The target was a DUF177 domain-containing protein.

Target sequence: MNPEFSHRLPLAQVPAQGRDLRLEAGPAEREALARRFGLLALHALSADLRLLPDAEGAVQVTGRMTAELDQECGITLVPVRQSVAEPVAWRLVPEGMEPSDGEDDPDDIESEQGAADLGEALAQQLSLAIDPYPRAPGAELPEQAGGQEPHGPFASLLKLKRP

Starting binder sequence: SEVMREFRELYEEFLRENPGFSERSRAIVEALIEFNAGQRFQKTFFVPRLRKRLIPLLAPEQREAFREFLERFLQ

Modelled complex:
Amino acid sequence: MNPEFSHRLPLAQVPAQGRDLRLEAGPAEREALARRFGLLALHALSADLRLLPDAEGAVQVTGRMTAELDQECGITLVPVRQSVAEPVAWRLVPEGMEPSDGEDDPDDIESEQGAADLGEALAQQLSLAIDPYPRAPGAELPEQAGGQEPHGPFASLLKLKRP
Amino acid sequence: SEVMREFRELYEEFLRENPGFSERSRAIVEALIEFNAGQRFQKTFFVPRLRKRLIPLLAPEQREAFREFLERFLQ
């Protein structure tokens, strides 16, 4: 199995003062990710990251992920463009270190053979950021009153009025 | 897909234990499960993302029960 977008980072290679790292999916990688997620297109996926080792042997990763993608509208079947922008707050953990699961803690990325795959981590973050029921602007039938609509992931599901 | 398969199985058990879990909350969770059914995840990444993104969308009276379910799934 070939990963669609891979960037393996050996934890030991991160300098003590830290490292900046930009990840950007190229055309072939974006096409493969679009197939993986069932998108009409993935126009961009990138992240600007700061990596900093901590005293426990893990690597803290902060930064920002952005993506632009098209999905098929569940109502009109026309393309819906979605822009995703999310902070990155990961902790790359060595094998055998106990994961943290506190509400304010970064997301733990487990290492294999001393390395973490930051490309796959970005793909997994994107997958959970995508709205599973996208709608084109103005695709819904207008209501005569109460024209406010929810936005963001799962917005179409929040409009359910009865079971 | 192993994480998603396990999650789906345990979520079905959660529904049996929590019959008051609302239709709206079920629709939200089940849409996420369906969209990601074939995706690869690590639990230590999946659970915190769900906690941050999904729980606020659930009915307020159901959030704690689902949060406890997520904690059990992670362990």

All structures and outcomes described here reflect how a predictive model saw the interface, and none was measured in the laboratory.

## Mutant 1: A27->Y

A27->Y, in binder helix 2, was predicted to be tolerated, with affinity essentially unchanged. Alanine had only grazed target L157 and L160, whereas tyrosine lay against both and reached target Y133. Hydrogen bonds lost by binder Q42 and R51 may have offset the added contact. The starting sequence remained the working design.

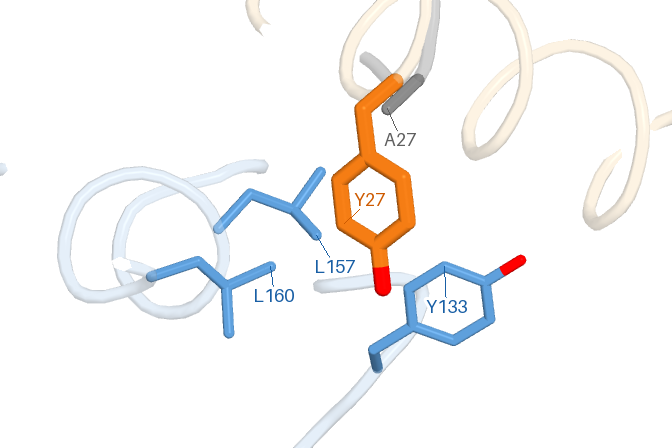
A27->Y beside target Y133, L157 and L160, with the old side chain gray, the new one orange and target residues blue. In every panel, a dashed line is a polar contact in that particular model; the text follows the consensus of the predictions, so the two can differ.

## Mutant 2: L57->I

Predicted binding stayed about the same with L57->I in binder helix 3. Isoleucine kept leucine's contact with target F154 but gave up target L158, suggesting that this hydrophobic patch allowed some variation in side-chain shape. The change was not kept.

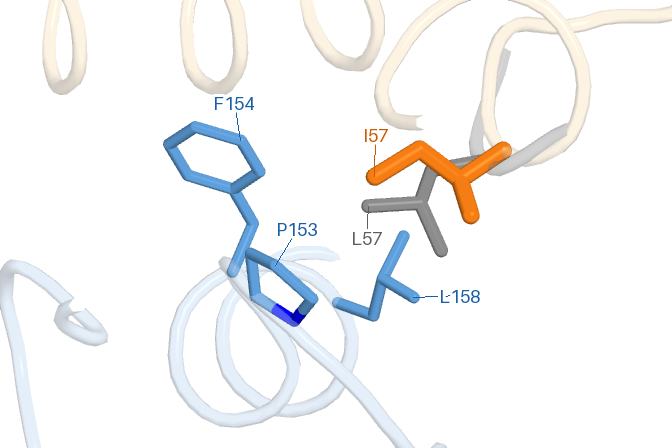
L57->I with target P153, F154 and L158.

## Mutant 3: E71->H

Predicted affinity rose with E71->H in binder helix 4. Glutamate had no stable partner, while histidine formed a hydrogen bond to target D101. Removing a negative charge near this aspartate may also have helped. Although binder L32 lost contact with target F154, and binder R51 its bond to the target D101 backbone, the mutant became the working design.

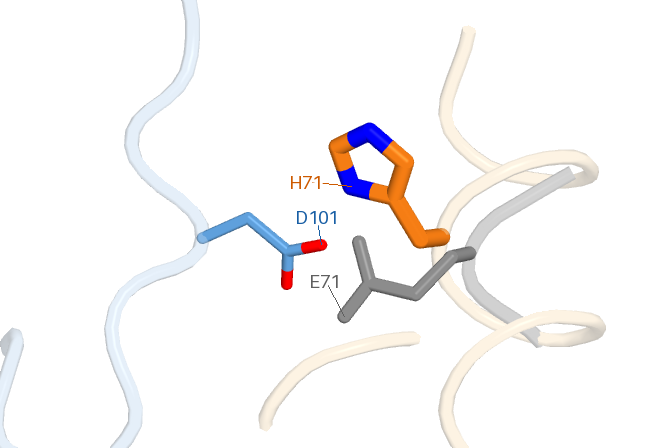
E71->H with target D101.

## Mutant 4: A31->D

A31->D, in binder helix 2, was expected to reduce affinity and was set aside. Alanine had rested against target Y133 and F154, but aspartate touched only Y133. A carboxylate is costly to shield from water and probably suited this aromatic surface less well than a methyl group.

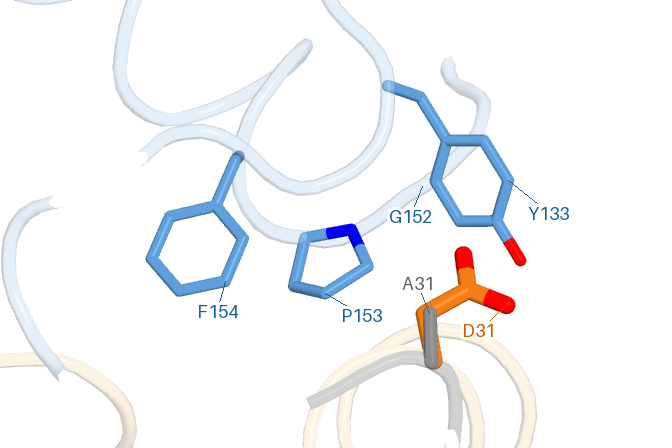
A31->D near target Y133, P153 and F154.

## Mutant 5: F41->V

F41->V, in the binder loop between helices 2 and 3, caused a large predicted loss. The phenylalanine ring had spanned Q124, S127 and L128 on a target helix, whereas valine reached only Q124. Valine was apparently too short to cover this surface, and the working design retained F41.

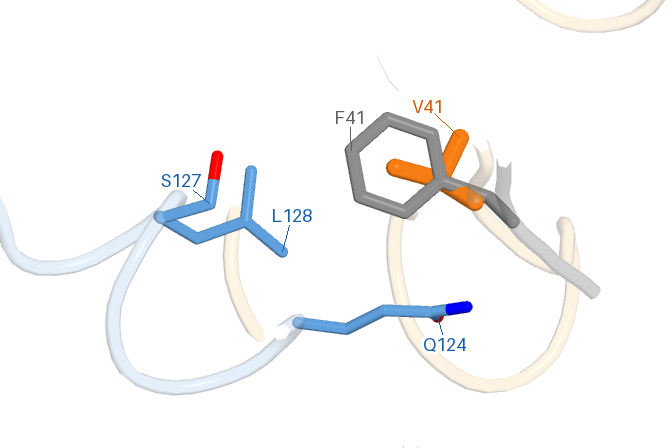
F41->V against target Q124, S127 and L128.

## Mutant 6: Q62->D

Q62->D, in binder helix 4, was predicted to be advantageous. Neither residue made a lasting contact with the target. Elsewhere, binder R51 settled against target E103 and binder R53 against target E86, but no direct contact explained the gain. D62 joined H71 in the working design.

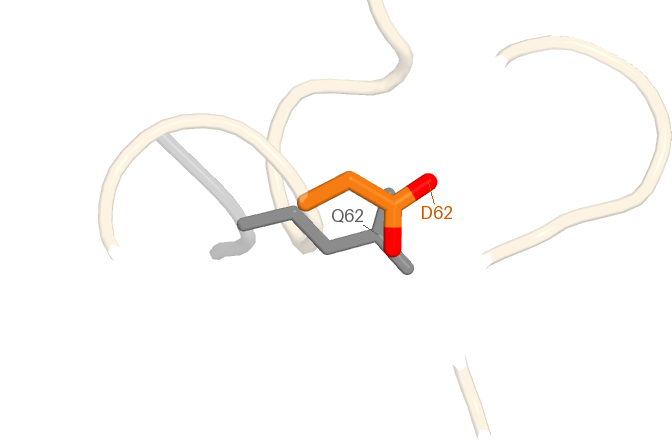
Q62->D, with no target residue near enough to be drawn.

## Mutant 7: F35->R

Predicted affinity fell sharply with F35->R in binder helix 2. Like phenylalanine, arginine contacted target I130 and P132, and it added a hydrogen bond to the backbone of target F37. That bond presumably could not compensate for replacing an aromatic ring with a flexible, charged group on a nonpolar patch. F35 was retained.

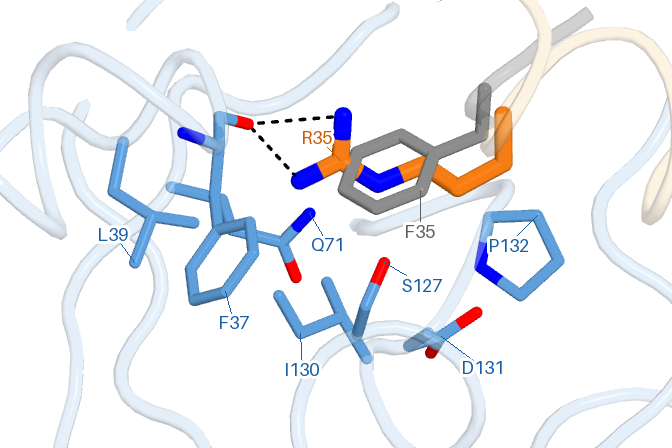
F35->R among target F37, I130 and P132.

## Mutant 8: R40->G

Predicted binding was weaker with R40->G in the binder loop, so arginine stayed. It had formed salt bridges with target E4 and E120, despite lying near the like-charged target R36. Glycine preserved only the main-chain hydrogen bond to target Q124, and binder Q39 lost its bond to the target R36 backbone. Lost charge pairing and a looser loop were both plausible causes.

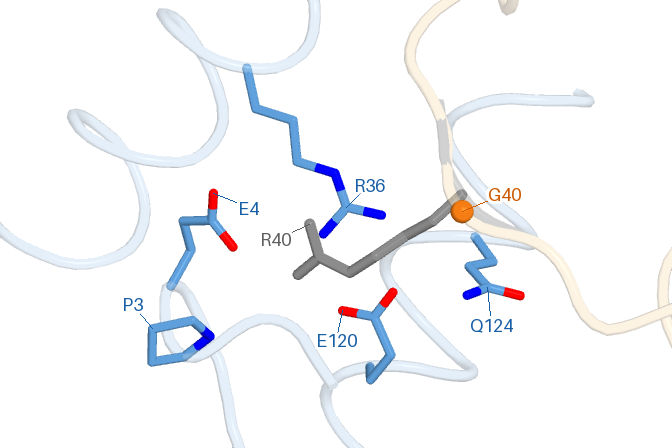
R40->G with target E4, R36, E120 and Q124.

## Mutant 9: Q42->R

The binder loop change Q42->R was predicted to be damaging and was not adopted. Glutamine had lain against target E110 and hydrogen-bonded to its backbone. Arginine traded that bond for salt bridges to target E110 and E112, while binder T44 lost its bonds to the target D108 backbone. Complementary charge seemed a poor substitute for glutamine's fit along this target strand.

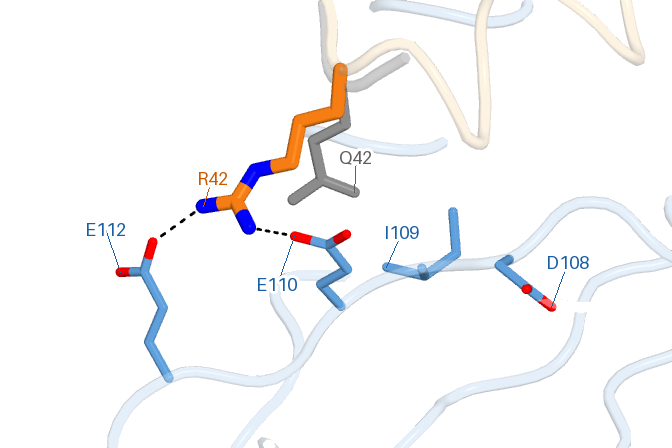
Q42->R beside target D108, E110 and E112.

## Mutant 10: K52->E

K52->E, in binder helix 3, lowered predicted affinity. Lysine had made a salt bridge with target D107 and a hydrogen bond to the backbone of target D105. Glutamate found no stable partner and was probably repelled by this acidic stretch. The working design kept K52.

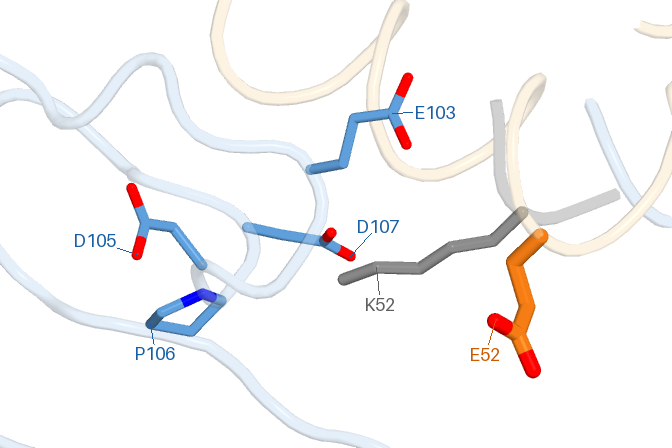
K52->E near target E103, D105 and D107.

## Mutant 11: T44->R

A predicted loss followed T44->R in binder helix 3, and the change was dropped. Arginine still touched target P99, but threonine's hydrogen bonds to the target D108 backbone disappeared, as did the contact between binder P48 and target D107. The longer side chain may have kept this end of the helix from seating closely.

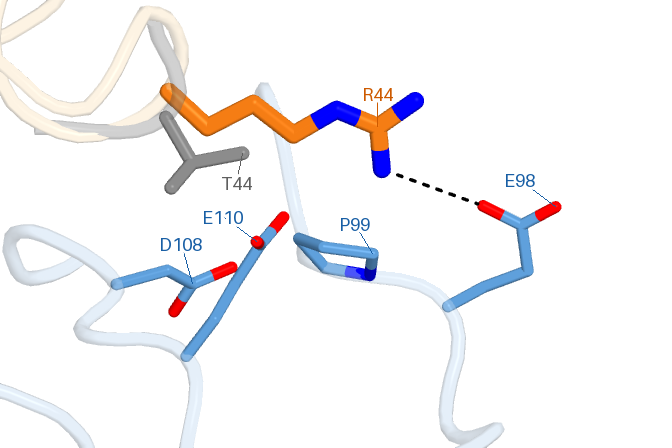
T44->R with target P99, D108 and E110.

## Mutant 12: R24->F

With R24->F in binder helix 2, predicted affinity fell. Arginine had only brushed target L158, whereas phenylalanine lay against target L158 and K161. The contacts did not explain the loss, which showed that touching more of the target need not improve a prediction. R24 was kept.

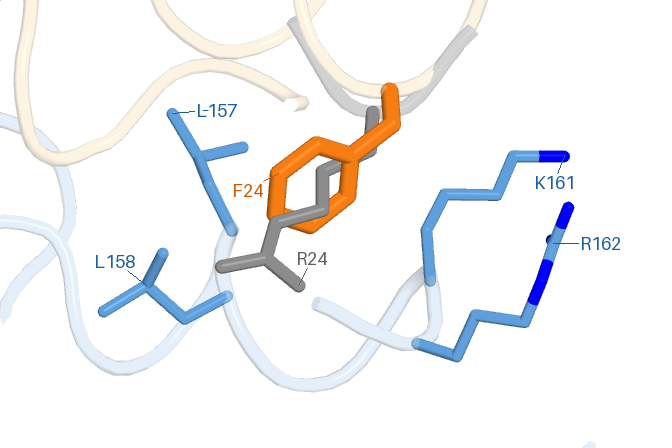
R24->F near target L157, L158 and K161.

## Mutant 13: N36->S

N36->S, in binder helix 2, was expected to reduce affinity greatly and was not carried forward. Asparagine had hydrogen-bonded to target S127, but the shorter serine made no persistent contact. Binder I28 also parted from target F154, and binder F45 from target W90, suggesting that asparagine helped to position the surrounding interface.

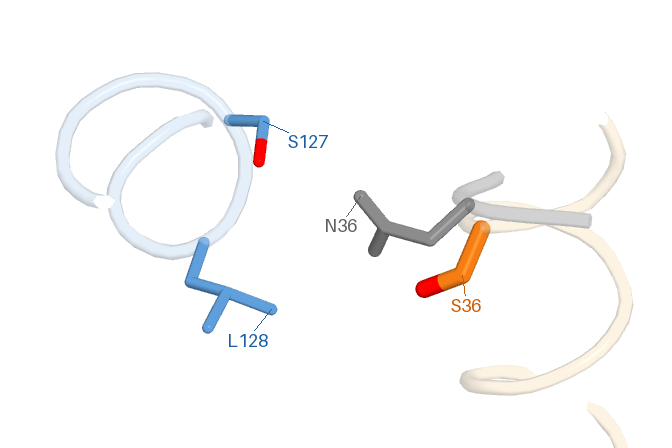
N36->S beside target S127 and L128.

## Mutant 14: Q39->L

Predicted binding was much weaker with Q39->L in the binder loop. Glutamine had hydrogen-bonded to both the backbone and side chain of target R36 while resting on target F37. Leucine touched both residues but could not form those bonds, which pointed to the amide as the important feature. Q39 stayed in the working design.

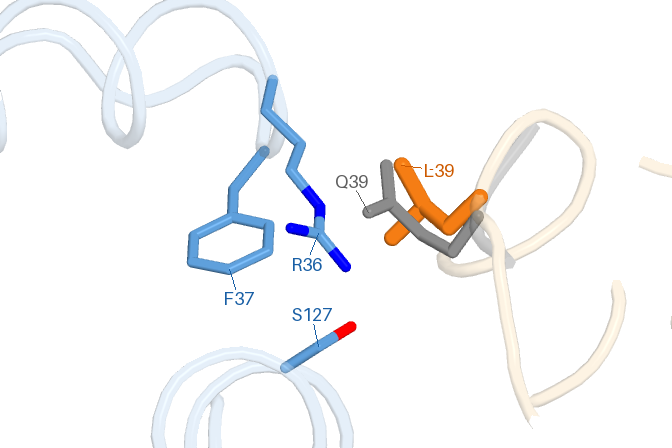
Q39->L with target R36, F37 and S127.

## Mutant 15: F46->Y

F46->Y, in binder helix 3, was predicted to be severely damaging and was discarded. Phenylalanine had sat against target L128. The mutant could not be placed reliably on the target, so its contacts could not be interpreted. One possibility was that the added hydroxyl did not fit a tight, nonpolar site.

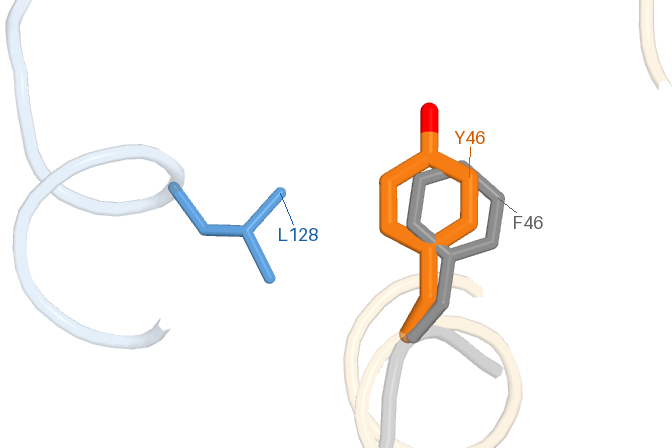
F46->Y with target L128.

## Mutant 16: Q42->D

Q42->D in the binder loop produced a large predicted loss and was not kept. Aspartate gave up glutamine's contact with target E110, including the bond to its backbone, and instead hydrogen-bonded through its own main chain to target Q124. Shorter reach and a negative charge beside an acidic strand probably both contributed.

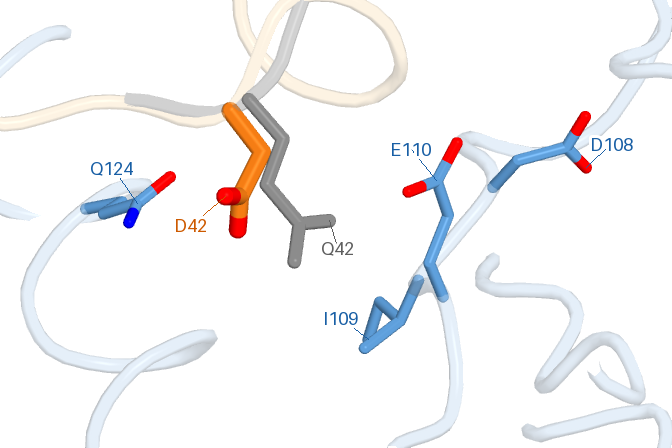
Q42->D near target D108, E110 and Q124.

## Mutant 17: Q42->Y

Predicted affinity dropped steeply with Q42->Y, and the binder kept its glutamine. Tyrosine left target E110 for target E120 and Q124, while binder I28, F45 and P48 lost contact with target F154, W90 and D107, respectively. Arginine, aspartate and tyrosine all forfeited the hydrogen bond to the target E110 backbone, making its loss a likely common cause.

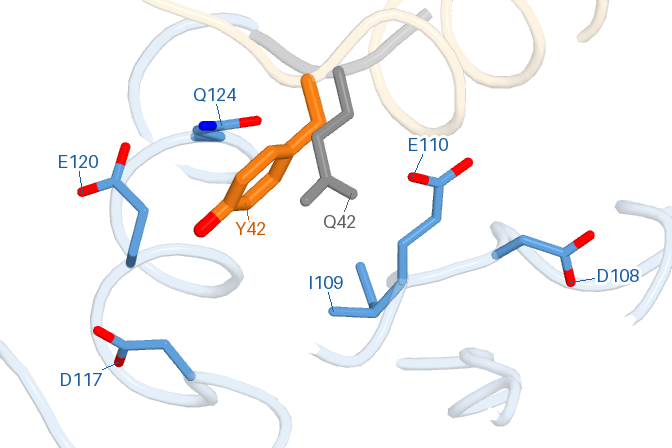
Q42->Y among target E110, E120 and Q124.

## Mutant 18: P48->S

P48->S, in binder helix 3, gave a predicted gain and entered the working design. Serine preserved proline's contact with target D107 and added a hydrogen bond to it, a plausible source of the benefit. Binder Q39 and R40 gained contact with target R36, and binder F41 with target S127. Binder T44 lost its bonds to the target D108 backbone, so these were apparently not essential.

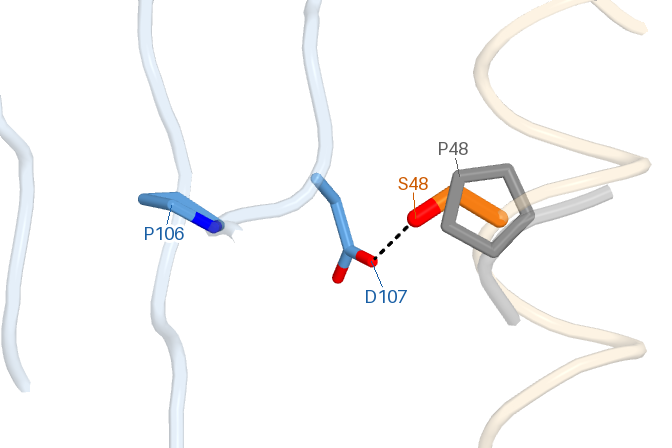
P48->S beside target P106 and D107.

## The final design and the target's preferences

The best design carried P48->S/Q62->D/E71->H. Its interface was modelled with confidence, and its predicted binding was much stronger than that of the starting binder.

Final binder sequence: SEVMREFRELYEEFLRENPGFSERSRAIVEALIEFNAGQRFQKTFFVSRLRKRLIPLLAPEDREAFREFLHRFLQ

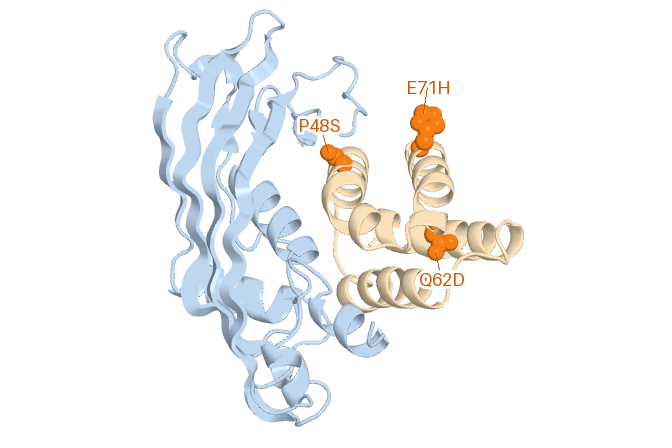
The final complex, with the target pale blue, the binder pale orange and the side chains from P48->S/Q62->D/E71->H as orange spheres.

The predictions favored a binder built around phenylalanines and precisely placed amides. Binder F35 covered target I130 and P132, binder F41 spanned target Q124, S127 and L128, and binder F46 met target L128. Among the amides, binder N36 bonded to target S127, binder Q39 to target R36, and binder Q42 to the backbone of target E110.

Around this center, the target's acidic residues were best matched by positive charges or hydrogen-bond donors: binder R40 for target E4 and E120, binder S48 and K52 for target D107, and binder H71 for target D101. Alanine was preferred at binder position 31 and threonine at 44, while binder R24 and D62 were favored for reasons the contacts left unclear. Binder positions 27 and 57 tolerated the alternatives tested.

The predictions argued against shrinking the central phenylalanines or making them polar, replacing the amides, putting charge on nonpolar patches, and facing the target's acidic stretch with carboxylates. Extra bulk or new salt bridges brought no predicted benefit where they displaced a well-placed glutamine or threonine.